# Side-chain swaps in a minibinder against a Nocardia STAS domain-containing protein

The starting design was a 68-residue, three-helix minibinder modelled against a STAS domain-containing protein from Nocardia. All structures and binding effects described here were computed, not measured.

Target: MAPQSEFETTPSPRRELSSLCGHPDPKDRLVCCRRSRGRSVVLSVRGEADAFTLAVWRQEIAEAAEDARAKGGGLIVDTTRLNFLSWRTLAALAEDAARFGRDGVPVCLVSTSSTVFRLAAVDPRVARLPIHSTVVSALTRLELGRRGAPPQRGTGHQQTRTVVADPATNGHEDGYSSANGRGPG

Starting design: SSELYYMFMEALKILFRKFRKGKISSDELYRKLVKVYKILERNKKELSKFDFEDIKNDYNFIMEAIRR

Predicted starting complex, target first:
């Protein structure tokens, strides 16, 4: 006698989740715009930052941090225009920021999300990441910490990069990726 | 499985996007998120502990984002 329960027991999670979500709306692609403010670099991000964009997110942060190192300044990651920020993406930033800080590049997050501020209060890994509500406040903090550093030449520099997430990609968070990000081809 | 992980992560994002675009209310988002979490718990065995915690963290992140 064939087991009867195996054919009728558990609804497919794909079917259940699809029913809850309905027809997906178009994605807001992750867009990163890097500009210089004095010796500091501001990386402004828009769209959706999630598990599918994590590798590109980490690459954009690392490239911006290296730009800041070359200028003798710090990095500000401005997330105020993100429409979605996953926990994995936030945690990755906090981890990378700690690494860059040890290499002499202070990193600040700019967010207007009360949830982000609340997580910083209760999660030791995120608590190490300075969080400001405005870019101006973050710049002020970085300038106070950098007093005495020589000024850099270039200012007002901007780069923009678009990433497209592929939901079919399999993966989970690994350690540091050695992706070598040169400018767009 | 990795596919299951990404299905949950995408579901959370789709629901939040609908909320941000005004297609569902915060109350409807809350009710749907609760259902997503119930599905997550039922499928816990199919996920690594690491992946389960990631999905749960995003669920909580969104739930906190819509708190009154």
């Amino acid at each position: 006698m064939a087991p009867q329960s195996e054919f009728e027991t558990t609804p497919s999670p794909r079917r259940e989740l699809s029913s809850l979500c309905g027809h997906p709306d178009p994605k807001d692609r992750l867009v990163c715009c890097r500009r210089s403010r004095g010796r500091s670099v501001v990386l402004s991000v828009r769209g959706e930052a999630d598990a599918f964009t994590l590798a590109v997110w980490r690459q954009e942060i690392a490239e911006a941090a290296e730009d800041a190192r070359a200028k003798g300044g710090g990095l500000i990651v401005d997330t105020t225009r993100l429409n979605f920020l996953s926990w994995r993406t936030l945690a990755a930033l906090a981890e990378d920021a700690a690494r860059f800080g040890r290499d002499g590049v202070p990193v600040c997050l700019v967010s207007t999300s009360s949830t982000v501020f609340r997580l910083a209060a209760v999660d030791p890994r995120v608590a190490r990441l300075p969080i400001h509500s405005t870019v101006v406040s973050a710049l002020t903090r970085l300038e106070l910490g950098r007093r005495g550093a020589p000024p850099q030449r270039g200012t007002g520099h901007q780069q923009t990069r678009t990433v497209v997430a592929d939901p079919a990609t399999n993966g989970h968070e690994d350690g540091y990726s050695s992706a070598n990000g040169r400018g767009p081809g | 499985s990795s596919e299951l992980y990404y299905m949950f992560m995408e579901a959370l994002k789709i629901l939040f996007r609908k909320f941000r675009k005004g297609k569902i209310s915060s109350d409807e988002l809350y009710r749907k998120l609760v259902k997503v979490y119930k599905i997550l718990e039922r499928n816990k065995k199919e996920l690594s502990k690491f992946d389960f915690e990631d999905i749960k963290n995003d669920y909580n992140f969104i739930m906190e984002a819509i708190r009154r």

Helix 1 supplied most of the interface. Its F8, A11, I14 and L15 lay against a nonpolar patch formed by target L17, C21 and P24, while its Y5, Y6, M9 and E10 covered target A51 and F52. Further along, binder K13, R17 and K18 formed salt bridges with the acidic target loop residues D25, E48 and D50. Helix 2 ran beside target P13, E16 and L20, and helix 3 reached target W87, R88 and the stretch from T115 to L119.

Each step made one swap in the working design, meaning the best design so far, and was judged against it.

## 1. E10->I

E10->I was predicted to weaken binding greatly. In helix 1, isoleucine rested against target F52 as glutamate had, but its neighbours rearranged. Binder K13 lost its salt bridge to target E48, and binder R17 traded a hydrogen bond to the target D25 backbone for a salt bridge with D28. The glutamate may have helped position these basic side chains, and it was retained.

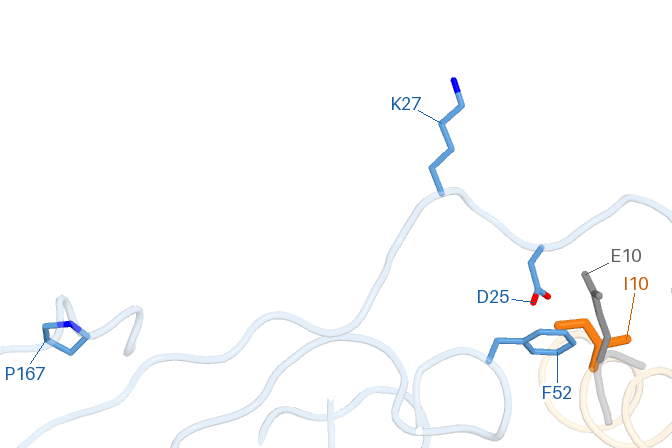
E10->I near target D25, K27 and F52, with the old side chain gray, the new one orange and target residues blue. In every panel, a dashed line is a polar contact in that particular model; only those that persist from model to model count as bonds in the text.

## 2. A65->E

The A65->E variant was modelled as better able to bind the target. Alanine in helix 3 had only grazed target T115, whereas glutamate lay against it and hydrogen-bonded to both S113 and T115. A carboxylate is a good partner for hydroxyl-bearing residues, which probably outweighed the lost packing of binder D58 against target W87. The swap entered the working design.

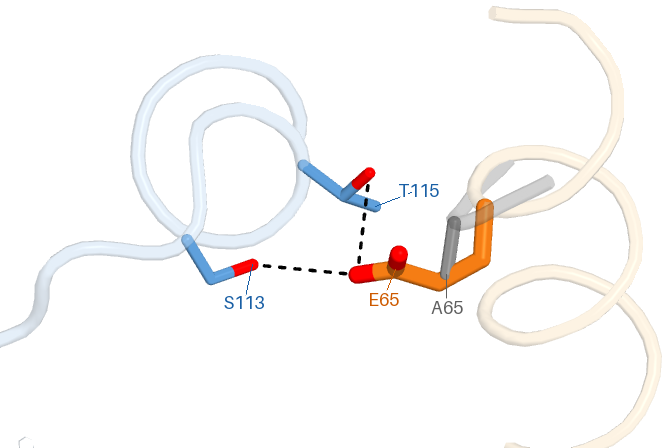
A65->E beside target S113 and T115.

## 3. M7->E

M7->E amounted to a neutral swap for predicted binding. Both side chains leaned on target R14 from helix 1. Despite its complementary charge, glutamate formed no salt bridge with that arginine, and binder E3 lost the one it had. Methionine stayed.

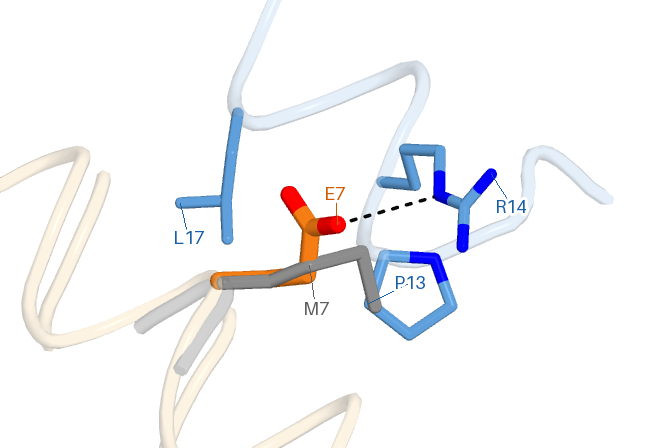
M7->E with target P13, R14 and L17.

## 4. A11->W

Introducing A11->W lowered the binder's computed affinity. Alanine in helix 1 had touched target L17, and tryptophan also reached S18, C21 and P24. However, binder I14 came away from target C21, and binder R17 from target P26 and K27. The ring seemed to gain its contacts at its neighbours' expense, and it was not kept.

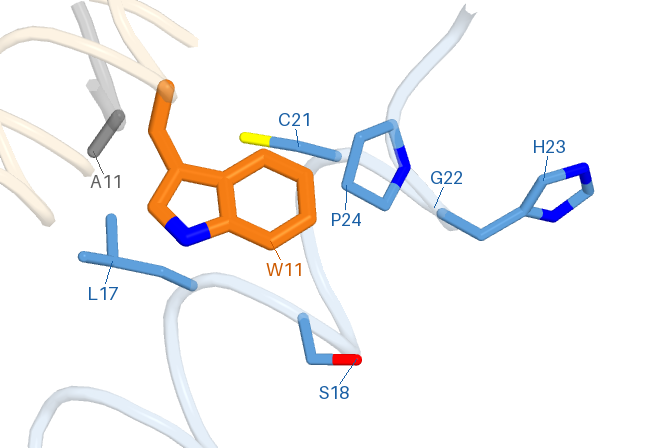
A11->W among target L17, S18, C21 and P24.

## 5. E65->I

E65->I made the binder bind worse in the predictions. Isoleucine still met target T115, but its hydrocarbon side chain could not hydrogen-bond to S113 or T115. Together with step 2, this suggested that the position depended on polar pairing more than on filling space. Glutamate remained.

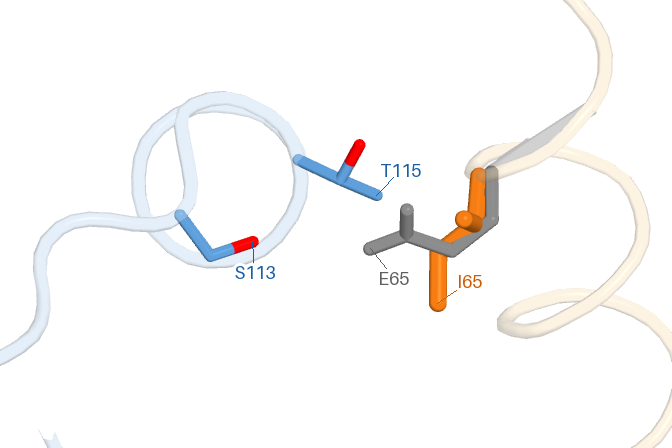
E65->I beside target S113 and T115.

## 6. E10->W

For target binding, E10->W was computed to be unfavorable. Tryptophan kept the contact with target F52, spread along the loop from H23 to P26 and hydrogen-bonded to the H23 backbone. Meanwhile, binder Y5 left target A51, binder A11 left target L17, and binder K13 lost its salt bridge to target E48. Both uncharged, hydrophobic replacements had now disturbed nearby contacts, suggesting that glutamate suited this setting better. The working design was unchanged.

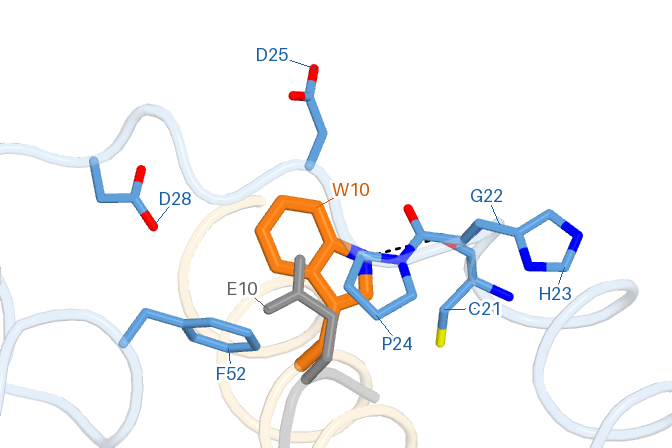
E10->W with target H23, P24, D25 and F52.

## 7. F16->L

F16->L weakened predicted binding. Leucine in helix 1 preserved the contact with target F84, and binder M9 gained contacts with target D50 and F52. Binder R17, however, lost its backbone hydrogen bond to target D25 and its packing against P26 and K27. The larger aromatic ring may have seated this end of the helix better, and phenylalanine stayed.

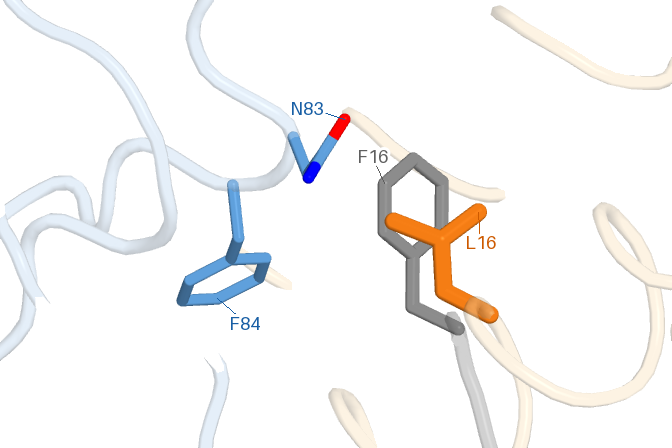
F16->L next to target N83 and F84.

## 8. R17->K

The R17->K variant was expected to bind about as well as the working design. Lysine in helix 1 kept the salt bridge to target E48 and hydrogen-bonded to the backbone of P26 instead of D25. It gave up arginine's packing along that loop, while binder K21 replaced K18 in a salt bridge to target D25. Keeping the positive charge was apparently enough, but with no gain, arginine remained.

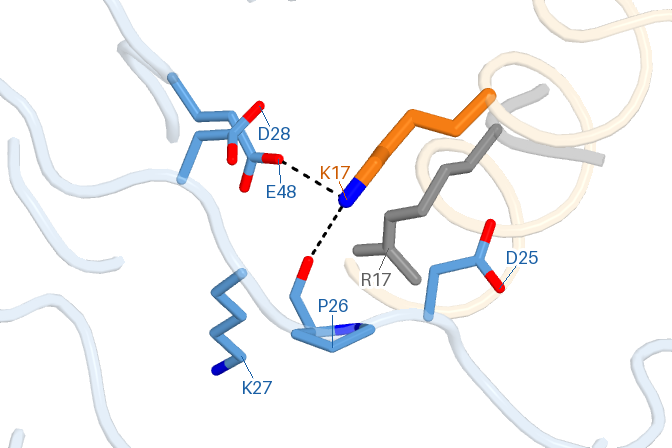
R17->K with target D25, P26, K27 and E48.

## 9. A11->S

A11->S was a large downgrade to modelled binding. Serine touched target C21 as well as L17, yet binder R17 lost its hydrogen bond to target D25 and its packing on D25 and P26. Serine is only a little larger than alanine, so the cost of placing a hydroxyl in a nonpolar patch was a likelier cause than bulk. The swap was discarded.

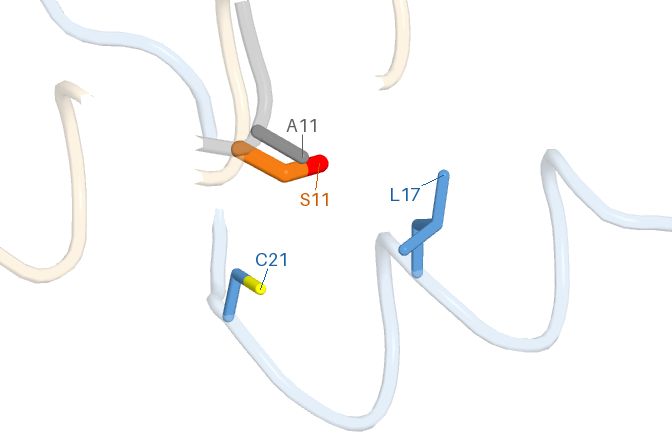
A11->S beside target L17 and C21.

## 10. Y5->W

Introducing Y5->W reduced the predicted affinity for the target. Near the start of helix 1, tryptophan retained tyrosine's contact with target A51 and added F52. Other contacts shifted both ways: binder M9 and F61 gained target F52 and L85, respectively, while binder Y6 and D54 lost packing against target A51 and R88. These exchanges did not clearly explain the decline. Tyrosine was kept.

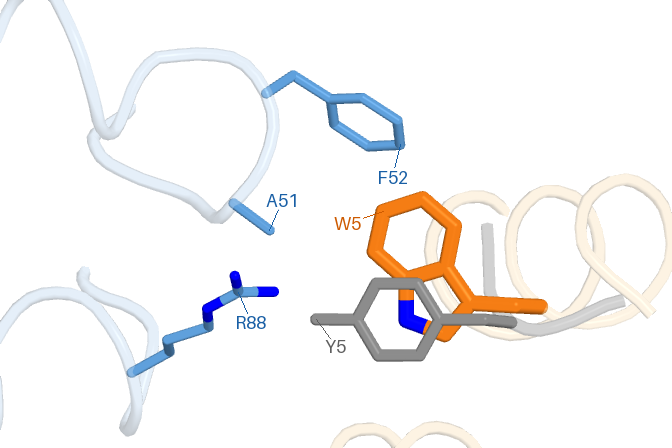
Y5->W with target A51, F52 and R88.

## 11. A11->Q

With A11->Q, the binder was computed to bind far worse. Glutamine kept target L17, added C21 and hydrogen-bonded to the G22 backbone. Binder E3 lost its salt bridge to target R14, and binder R17 lost contacts with target D25 and P26.

All three replacements for A11 had loosened the hold of binder R17 on that loop, and the two polar ones fared worst. The site therefore appeared to suit a side chain that was both small and nonpolar, and alanine stayed.

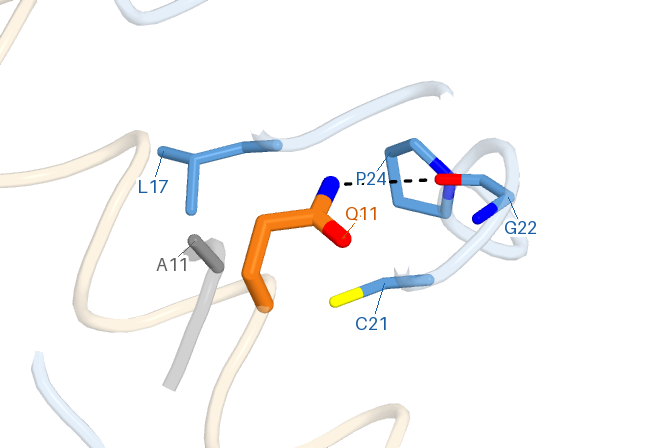
A11->Q among target L17, C21, G22 and P24.

## 12. N57->M

The predicted effect of N57->M on binding was favorable. Asparagine in helix 3 had touched target W87, and methionine spanned both W87 and L119. Its longer, flexible, nonpolar chain plausibly matched that hydrophobic pair better than an amide did. Elsewhere, binder Y5 gained target R88 and binder M9 gained target D50 and F52, while binder F16 and I62 left target F84. Binder E65 lost packing on target T115 but kept its hydrogen bonds. The swap joined A65->E in the working design.

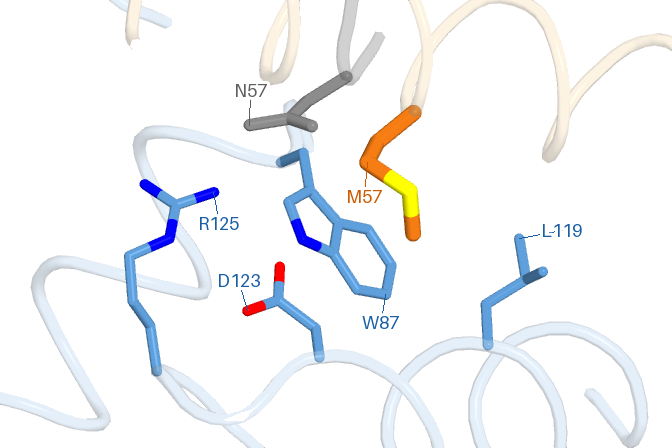
N57->M with target W87, L119, D123 and R125.

## 13. I14->T

I14->T had essentially no effect on computed binding. The smaller threonine in helix 1 held on to target C21 but no longer reached P24. Binder R17 lost its hydrogen bond to target D25, and a new salt bridge between binder E10 and target K27 may have offset these losses. Isoleucine was retained.

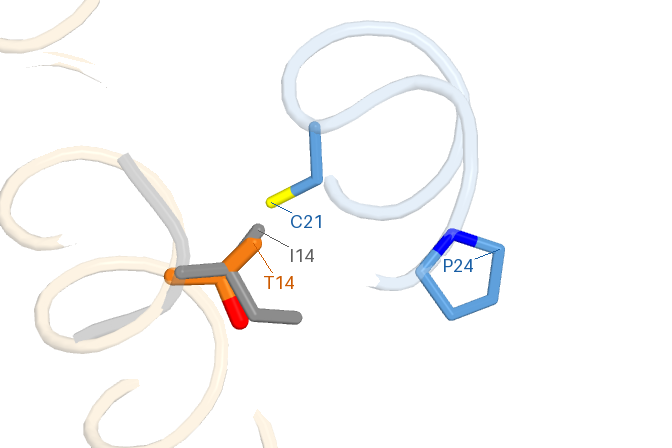
I14->T beside target C21 and P24.

## 14. R17->K

The R17->K variant, now carrying M57, was predicted to be about as able to bind as the working design. Lysine again preserved the salt bridge to target E48 and moved its hydrogen bond from the D25 backbone to that of P26. Binder K18 exchanged its salt bridge with target D25 for a hydrogen bond to the C21 backbone. The repeat supported the inference that charge mattered more than arginine's shape. The swap was not carried forward.

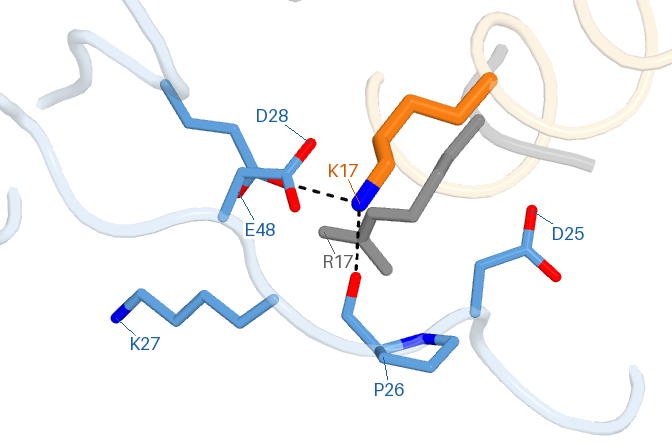
R17->K near target D25, P26, D28 and E48.

## 15. F50->E

F50->E came out neutral for modelled binding. Both phenylalanine and glutamate made only glancing contact with target R88 from helix 3. The position probably lay too far toward the edge of the interface for even this large chemical change to matter. Phenylalanine remained.

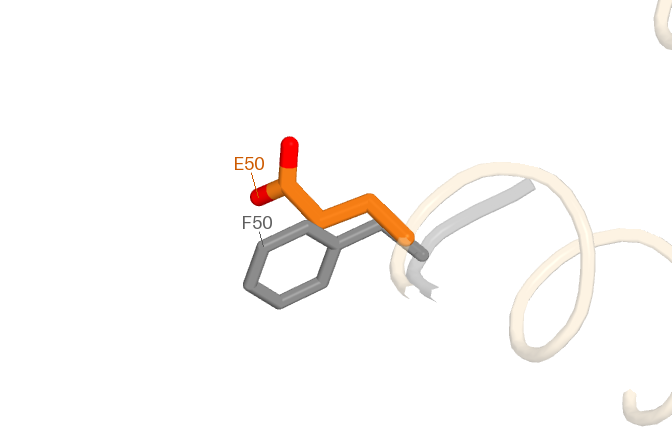
F50->E, with no target residue near enough to be drawn.

## The final design and what the target favored

The best design was the one from step 12, carrying N57->M/A65->E. It was predicted to bind far better than the starting design, and its interface was modelled with confidence.

Final design: SSELYYMFMEALKILFRKFRKGKISSDELYRKLVKVYKILERNKKELSKFDFEDIKMDYNFIMEEIRR

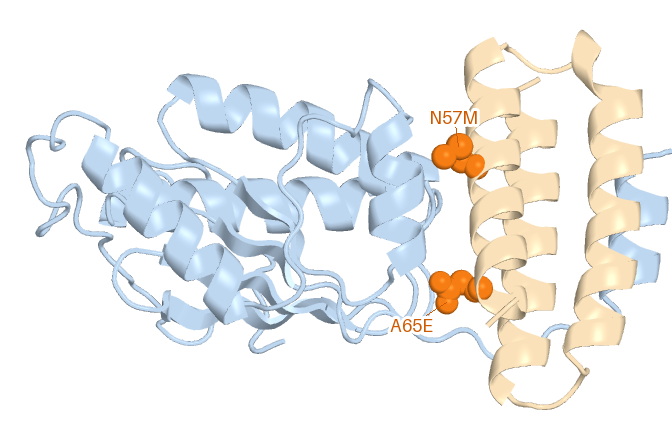
The final complex, with the target pale blue, the binder pale orange and the changed side chains M57 and E65 as orange spheres.

Both predicted gains came from matching helix 3 to the local chemistry of the target. The predictions favored a flexible nonpolar side chain at binder position 57, against target W87 and L119, and a hydrogen-bond acceptor such as glutamate at position 65, facing target S113 and T115. Between them, binder F61 covered target T115, V116 and L119, although it was never varied.

On helix 1, the predictions favored alanine at position 11, glutamate at 10, tyrosine over tryptophan at 5 and phenylalanine over leucine at 16. Either arginine or lysine served at position 17, opposite target E48. Binder positions 7, 14 and 50 each tolerated the one polar replacement tried, without benefit.

The changes to avoid, according to the predictions, were polar or bulky side chains at binder position 11 and hydrophobic ones at 10 or 65. Tryptophan touched more of the target at positions 5, 10 and 11, yet each time it displaced other contacts and lowered predicted binding. The modelled target favored a close chemical fit over added bulk.